Client: The target is the DUF4240 domain-containing protein from Cellulomonas composti.

Target sequence: MTLDSEPPATLADFLPQFREYLGMYVPRCTYLSVCAFVAGYRWGAKDDTLGDFSEWMSERVATRPELGWPWLVLCELYPADELPDPVAFTDEQDAQAIEVLFGLLFDYYGISESTH

Starting minibinder: SSDEAFAEEVAEIVRRVARAGGFSREQVRDVFNTVGAFLREFYFGDRPPLLSEEAVEELDALLEEEKRRILQ

Co-folded model of the target and the binder:
């Protein structure tokens, strides 16, 4: 198994395992828990591999560039002027937002999704 | 209470981040500050200054207690 004890050096290295085994890594599979995990891991690892994800998202979502990246990710799912409060997400809203977040993180870090 | 649940959520996320990354105690302090600030923004960032000073002090005390327990 690839769950050996050696910790990954960067968030980019960890992301595929994080996505695969999400429920082992977050206490609740909510959008905010996943975002908080990503933020904490990136700072703990001092991961600056592709620059600032927040800045990358601002260029992608040009209509509301002042928003922090967790809100900018939600702009992929909701109108930018009608963003729902992620604290109050249903399970379905959480699952959708998490899926979008991982897709964007994989794009940001240049990670190819494995098909094998 | 919701403040206690919030503080416990911050602490649990920090523990899981630290375990996943194998971070040292010094790194965990940075992780805690980041996760705490991140979640506080979403849970309390839109709160007007109408929060009583007691409520703010209680939340801060809960967060400091959890931080101390994590850094032991």
């Amino acid at each position: 198994m690839t769950l050996d004890s050696e910790p990954p050096a960067t968030l980019a290295d960890f992301l595929p395992q994080f996505r695969e085994y999400l429920g082992m890594y977050v206490p609740r599979c909510t959008y905010l828990s996943v975002c908080a995990f990503v933020a904490g891991y990136r700072w703990g690892a001092k991961d600056d591999t592709l620059g600032d994800f927040s800045e990358w998202m601002s260029e992608r979502v040009a209509t509301r560039p002042e928003l922090g990246w967790p809100w900018l990710v939600l702009c992929e799912l909701y109108p930018a002027d009608e963003l729902p409060d992620p604290v109050a997400f249903t399970d379905e809203q959480d699952a959708q937002a998490i899926e979008v977040l991982f897709g964007l993180l994989f794009d940001y870090y240049g990670i190819s999704e494995s098909t094998h | 209470s919701s403040d206690e649940a919030f503080a416990e959520e911050v602490a649990e996320i920090v523990r899981r981040v630290a375990r996943a990354g194998g971070f040292s105690r010094e790194q965990v302090r940075d992780v805690f500050n980041t996760v705490g600030a991140f979640l506080r923004e979403f849970y309390f960032g839109d709160r007007p200054p109408l929060l009583s000073e007691e409520a703010v002090e209680e939340l801060d005390a809960l967060l400091e207690e959890e931080k101390r327990r994590i850094l032991q």

Consultant: Every structure and binding effect discussed here is computed, and none is measured.

Client: In the binder, does changing arginine 16 to threonine, phenylalanine 23 to glutamate and phenylalanine 38 to glutamate help or hurt?

Consultant: It is predicted to hurt badly, leaving no reliable bound structure. In the starting design, Arg16 hydrogen-bonds to the backbone of the target's Met24 and Val26. Phe23, in a loop, rests against the target's Tyr41, Gly44 and Ala45, and Phe38 against its Cys35, Ala36 and Pro70. Threonine probably lacks the reach, and glutamates would put charge on nonpolar surfaces.

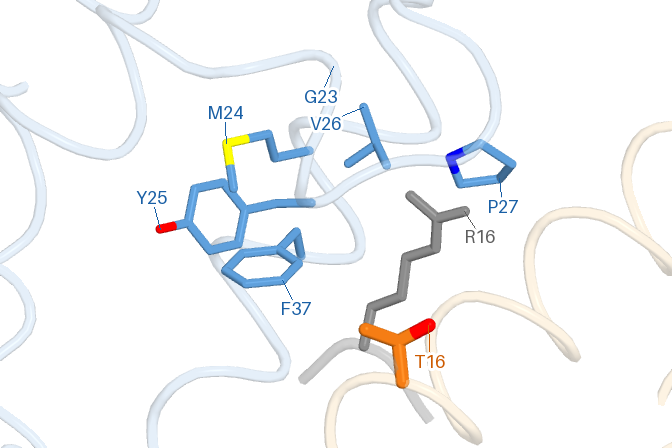
Arginine 16 to threonine near the target's Met24, Tyr25 and Val26, with the old side chain gray, the new one orange and target residues blue. Dashes in these pictures mark polar contacts in a single prediction; a bond that most other predictions lack is treated as absent in the text.

Client: With threonine 34 to glutamate, phenylalanine 42 to alanine and proline 48 to glycine, is the design stronger or weaker?

Consultant: Stronger, by prediction, so it becomes the incumbent. On helix 2, Glu34 keeps threonine's contacts with the target's Ala39 and Trp43 and adds a hydrogen bond to that tryptophan. Ala42 still meets the target's Leu32 and Trp71 but gives up Pro70 and Pro86. Position 48 stays off the interface. The new bond may contribute, though no substitution is isolated.

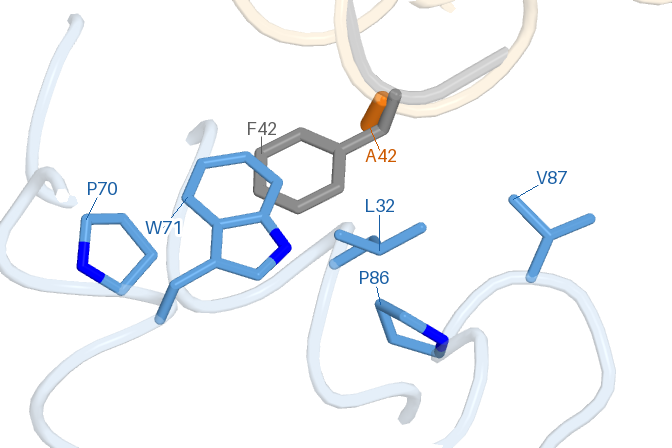
Phenylalanine 42 to alanine, with the target's Leu32, Pro70, Trp71 and Pro86.

Client: Compare the incumbent with a design carrying glutamine 27 to arginine, glycine 36 to alanine, phenylalanine 38 to leucine and glutamine 72 to serine. Which binds more tightly?

Consultant: The new design is predicted to, and it takes over. Arg27 preserves the hydrogen bond to the target's Gly44 backbone and lies along Gly44 and Lys46, despite sharing that lysine's positive charge. Leu38 covers less than phenylalanine but retains the target's Cys35 and Ala36. Binder positions 36 and 72 make no lasting contact, although alanine may steady helix 2. The credit belongs to the set.

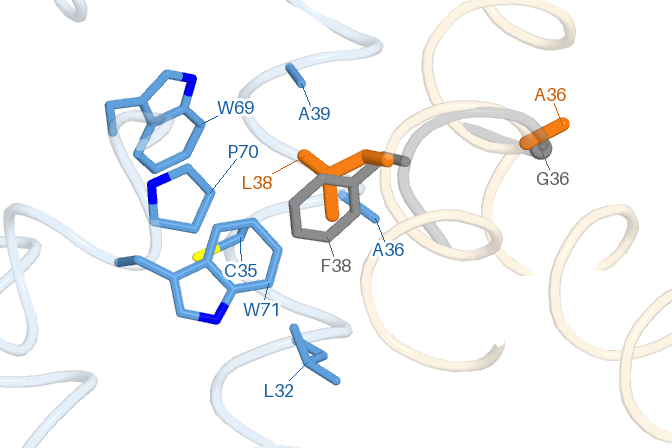
Phenylalanine 38 to leucine and glycine 36 to alanine, with the target's Leu32, Cys35, Ala36 and Pro70.

Client: Can you tell me whether alanine 61 to arginine with lysine 67 to alanine improves or worsens binding?

Consultant: It worsens predicted binding. Both sit on helix 3 and engage the target neither before nor after, so the contacts offer no explanation.

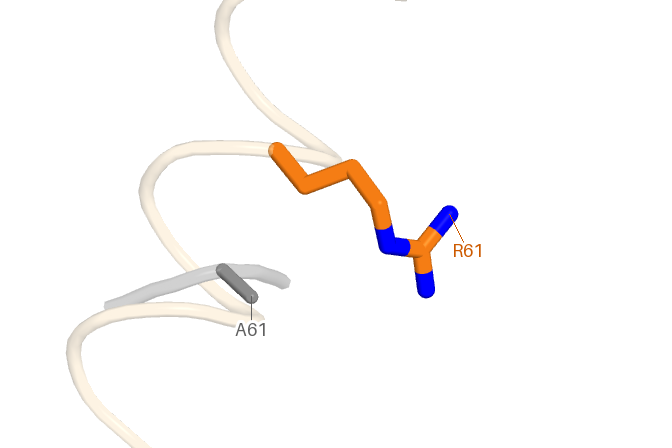
Alanine 61 to arginine, with the old binder laid onto the new pose and no target residue close enough to draw.

Client: Do valine 17 to glutamate and glutamate 34 to aspartate make this a better binder?

Consultant: No, a far worse one in the prediction, with no dependable complex. Val17, on helix 1, nestles against the target's Phe37, Gly40 and Tyr41, where burying a carboxylate is likely costly. Aspartate, one carbon shorter than Glu34, may also miss the bond to the target's Trp43.

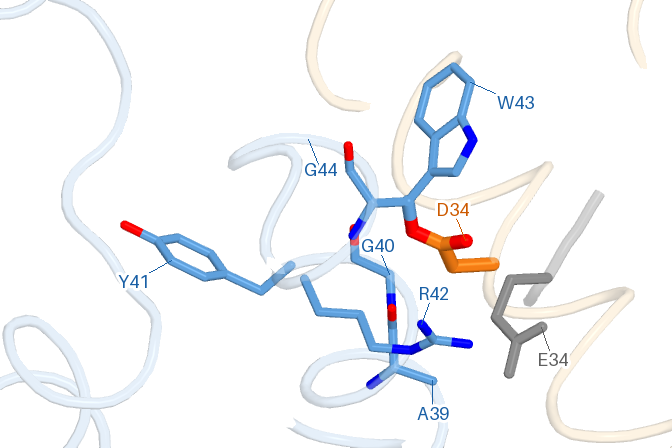
Glutamate 34 to aspartate, with the target's Ala39, Gly40 and Trp43.

Client: Do glutamate 9 to aspartate, arginine 16 to leucine, phenylalanine 23 to methionine and tyrosine 43 to phenylalanine help or hurt?

Consultant: They are expected to hurt greatly, and the binder's placement becomes uncertain. Leucine cannot make Arg16's hydrogen bonds to the target backbone, and methionine lacks Phe23's flat ring. The other changes look milder: Glu9 only grazes the target's Ser33, and Tyr43, beside the target's Val87, loses just its hydroxyl.

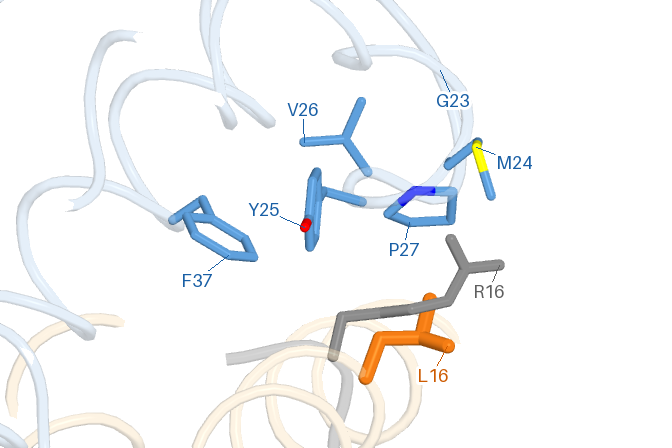
Arginine 16 to leucine, laid onto the earlier design's pose near the target's Tyr25, Val26 and Pro27.

Client: Is a design with isoleucine 13 to valine, alanine 20 to lysine, phenylalanine 23 to asparagine and leucine 39 to methionine stronger or weaker?

Consultant: Much weaker, as modelled, with no trustworthy binding arrangement. Ala20 fits against the target's Phe14 and Tyr25, where a long, charged lysine may not be accommodated. Asparagine makes position 23 small and polar. The subtler changes trim Ile13, next to the target's Pro27, Ser33 and Ala36, and reshape Leu39, next to its Leu32 and Ala36.

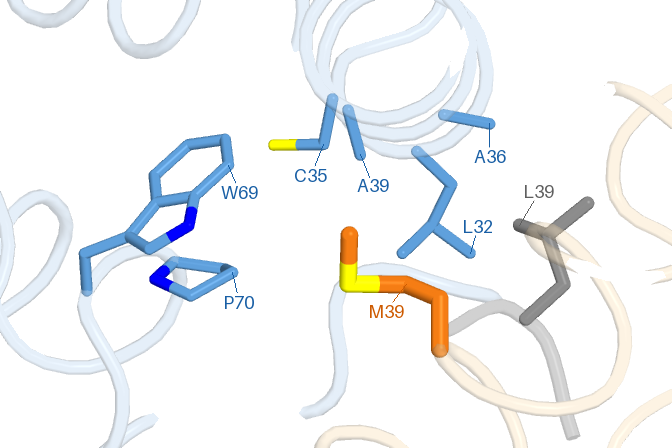
Leucine 39 to methionine, with the target's Leu32, Cys35 and Ala36.

Client: Which binds more tightly, the incumbent or a design with isoleucine 13 to methionine and leucine 39 to phenylalanine?

Consultant: The incumbent, according to the prediction. Both new residues keep the old partners, and Met13 also reaches the target's Phe37. However, the binder's Arg16 loses Phe37, and its Val35 loses the target's Ala36. Longer or bulkier side chains may be displacing their neighbours.

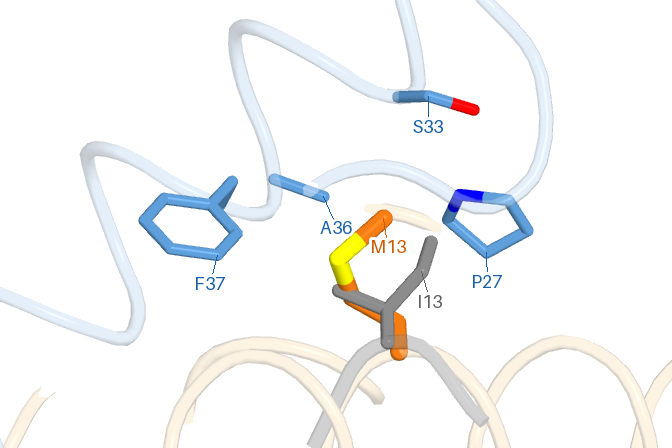
Isoleucine 13 to methionine, with the target's Pro27, Ser33, Ala36 and Phe37.

Client: Do phenylalanine 23 to leucine, valine 31 to asparagine and tyrosine 43 to phenylalanine improve or worsen binding?

Consultant: They worsen it sharply in the prediction, which settles on no convincing complex. Val31 lies on the target's Gly40, where the absent side chain allows a close approach that probably suits a nonpolar group better than an amide. Leucine may not span Phe23's patch, which includes the target's Pro8. The effect of removing the binder's Tyr43 hydroxyl cannot be separated out.

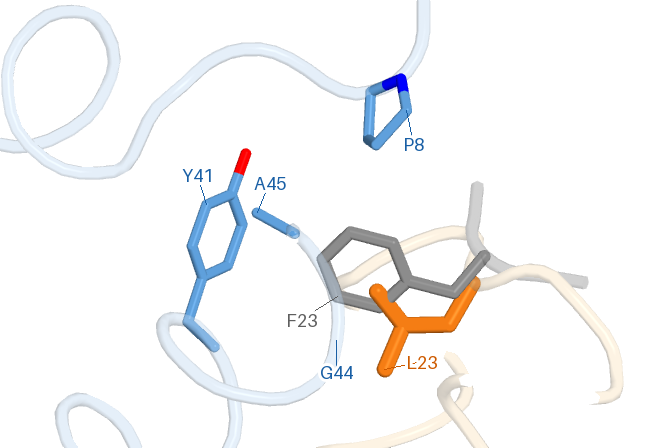
Phenylalanine 23 to leucine, laid onto the earlier design's pose near the target's Pro8, Tyr41, Gly44 and Ala45.

Client: Do phenylalanine 23 to tryptophan and arginine 47 to asparagine make a better binder?

Consultant: No, the predicted binding is worse. Trp23 keeps phenylalanine's partners and adds a hydrogen bond to the target's Gly44 backbone, while Asn47 loses arginine's loop contact with the target's Trp71. That loss may outweigh the new bond, or the larger ring may fit less comfortably.

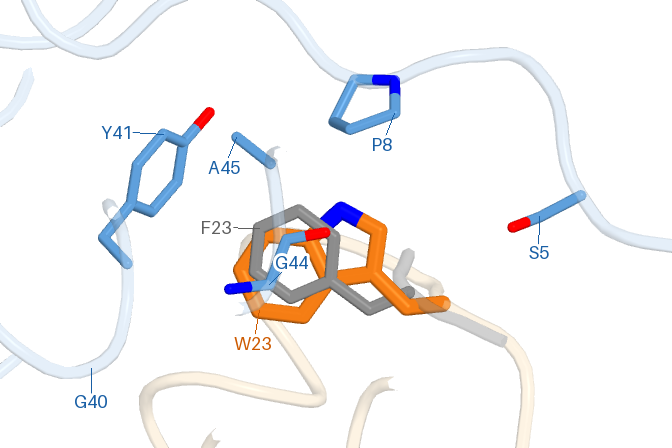
Phenylalanine 23 to tryptophan, with the target's Pro8, Tyr41, Gly44 and Ala45.

Client: Do arginine 16 to tryptophan, arginine 27 to leucine, tyrosine 43 to leucine and arginine 47 to tryptophan help or hurt?

Consultant: They hurt severely, as computed. Trp16 touches the target's Met24 and Tyr25 but forfeits arginine's backbone hydrogen bonds. Leu27 stays beside the target's Lys46 without bonding to Gly44, and Trp47 leaves the interface. Leu43 adds the target's Leu32 to Val87, but the extra nonpolar contact apparently cannot make up for the losses.

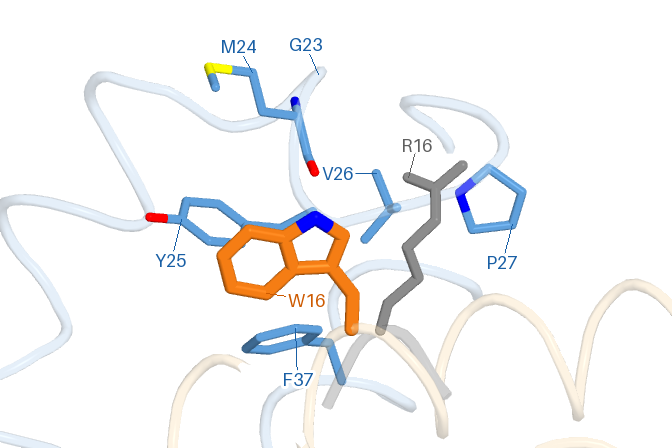
Arginine 16 to tryptophan, with the target's Met24, Tyr25, Val26 and Pro27.

Client: With isoleucine 13 to asparagine, arginine 16 to glutamine and leucine 38 to glycine, is the design stronger or weaker?

Consultant: It is predicted to be far weaker. Gln16 still hydrogen-bonds to the target's Val26 backbone but loses Pro27, Phe37 and the bond to Tyr25. Asn13 merely brushes the surface that isoleucine covers, and Gly38 abandons the target's Cys35 and Ala36. Stripping nonpolar contact from both helices is a plausible cause.

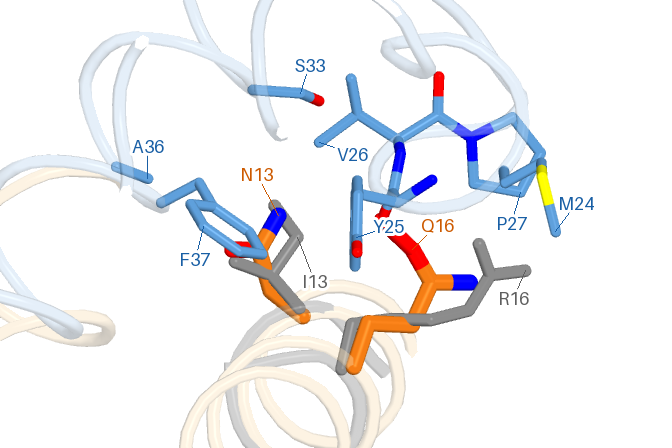
Arginine 16 to glutamine and isoleucine 13 to asparagine, with the target's Tyr25, Val26, Pro27, Ala36 and Phe37.

Client: Which binds more tightly, the incumbent or a design with serine 2 to methionine and arginine 19 to alanine?

Consultant: Neither; they look equivalent in the prediction, so the incumbent stays. These helix 1 positions remain clear of the target. The binder's Val17 loses the target's Gly40, and its Glu41 loses the target's Trp71, at no apparent cost.

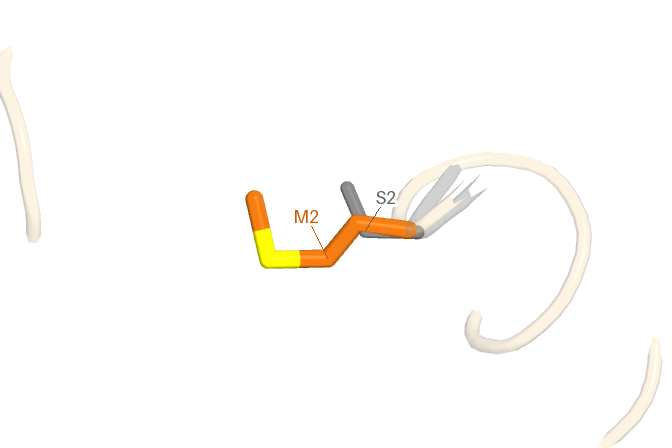
Serine 2 to methionine, with no target residue close enough to draw.

Client: Can you tell me whether aspartate 3 to leucine with alanine 37 to glycine improves or worsens binding?

Consultant: It improves predicted binding, making this the incumbent. Neither position engages the target, before or after. Elsewhere, the binder's Tyr43 gains the target's Leu32, while its Arg16 loses the bond to Tyr25, its Leu38 loses Cys35 and its Glu41 loses Trp71. These shifts don't readily explain the gain.

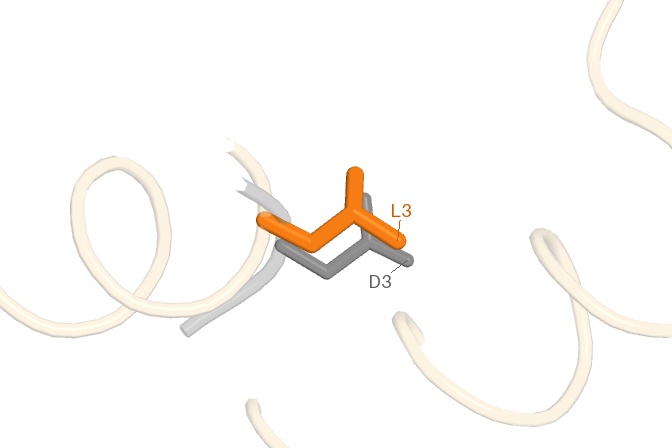
Aspartate 3 to leucine, with no target residue close enough to draw.

Client: Do arginine 27 to glutamate, valine 35 to tyrosine and tyrosine 43 to alanine make a better binder?

Consultant: No, a much worse one by prediction, with no credible docked structure. Glutamate might complement the target's Lys46, but it cannot donate arginine's hydrogen bond to the Gly44 backbone. Tyrosine probably crowds the spot where Val35 meets the target's Ala36, and alanine removes the ring touching the target's Leu32 and Val87.

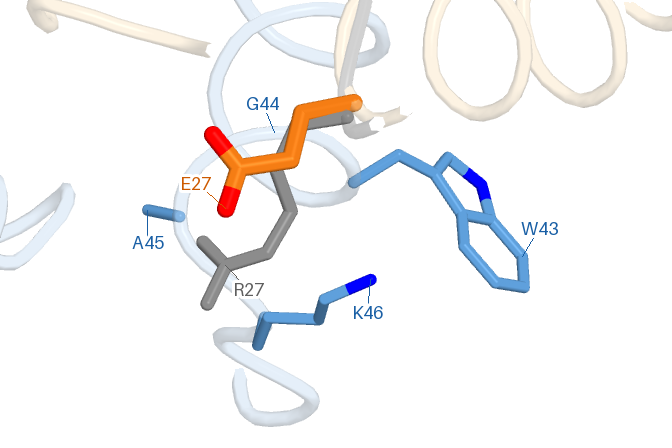
Arginine 27 to glutamate, with the target's Gly44, Ala45 and Lys46.

Client: Do arginine 16 to phenylalanine, phenylalanine 23 to tyrosine, alanine 42 to lysine and tyrosine 43 to leucine help or hurt?

Consultant: They hurt heavily in the model, leaving the binding mode unresolved. Phe16 cannot supply arginine's bond to the target's Val26, Tyr23 brings a hydroxyl to a largely nonpolar patch, and Lys42 brings charge toward the target's Leu32 and Trp71. Leu43 also sacrifices a ring. Any of these could contribute.

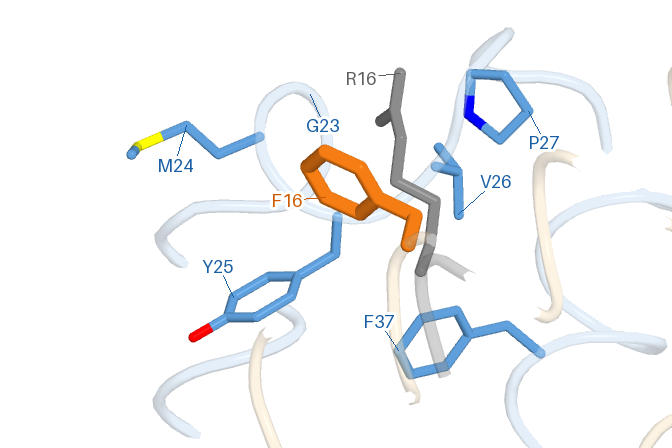
Arginine 16 to phenylalanine, laid onto the earlier design's pose near the target's Tyr25, Val26, Pro27 and Phe37.

Client: Is a design with alanine 20 to glycine, valine 31 to alanine and arginine 47 to glutamate stronger or weaker?

Consultant: Weaker, the prediction says. Without alanine's methyl group, Gly20 only skims the target's Phe14 and Tyr25. Ala31 still meets the target's Gly40, but Glu47 loses the hydrogen bond that Arg47 makes in the incumbent to the target's Leu83 backbone. Looser packing and the missing donor may both matter.

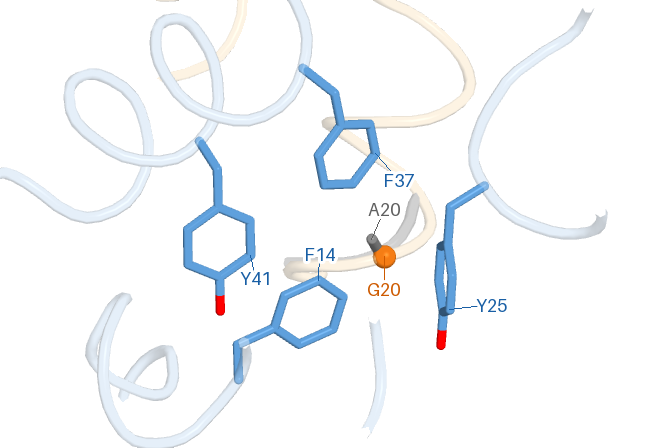
Alanine 20 to glycine, with the target's Phe14, Tyr25, Phe37 and Tyr41.

Client: Which binds more tightly, the incumbent or a design with glutamate 34 to leucine and alanine 42 to glycine?

Consultant: The incumbent is expected to. Leu34 still touches the target's Trp43 but loses the hydrogen bond to it and the contact with Ala39. Gly42 makes only glancing contact with the target's Leu32 and Trp71, which suggests that even alanine's methyl group fills useful space.

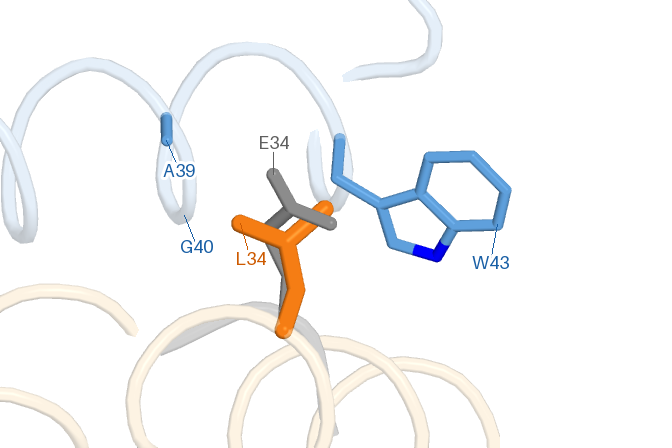
Glutamate 34 to leucine, with the target's Ala39, Gly40 and Trp43.

Client: Which design is best overall?

Consultant: The incumbent, which carries Leu3, Arg27, Glu34, Ala36, Gly37, Leu38, Ala42, Gly48 and Ser72. It is predicted to bind far better than the starting design, with a confidently modelled interface.

Final sequence: SSLEAFAEEVAEIVRRVARAGGFSRERVRDVFNEVAGLLREAYFGDRGPLLSEEAVEELDALLEEEKRRILS

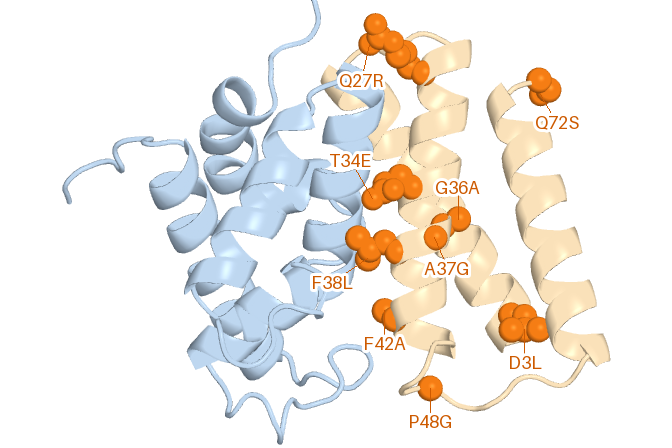
The whole final complex, with the target pale blue, the binder pale orange and side chains that differ from the start as orange spheres.

Client: What does this target want from a binder?

Consultant: The predictions favor closely fitted nonpolar side chains along helices 1 and 2. The binder's Ile13, Val17, Val31, Val35, Leu38 and Leu39 cover the target's helical face from Leu32 to Tyr41. Small alanines suit binder positions 20 and 42, while the rings of Phe23 and Tyr43 sit at opposite ends of that face.

They also favor long polar side chains that can hydrogen-bond. The binder's Arg16, Arg27 and Arg47 reach the target backbone at Val26, Gly44 and Leu83, respectively, and its Glu34 bonds to the target's Trp43. Its Glu9 forms a salt bridge with the target's Arg28.

Because the substitutions come in groups, these preferences are inferences. The predictions argue against replacing Arg16 or Phe23, putting charged or polar groups in the nonpolar core, adding bulk at snug positions, or cutting contacting side chains down to glycine.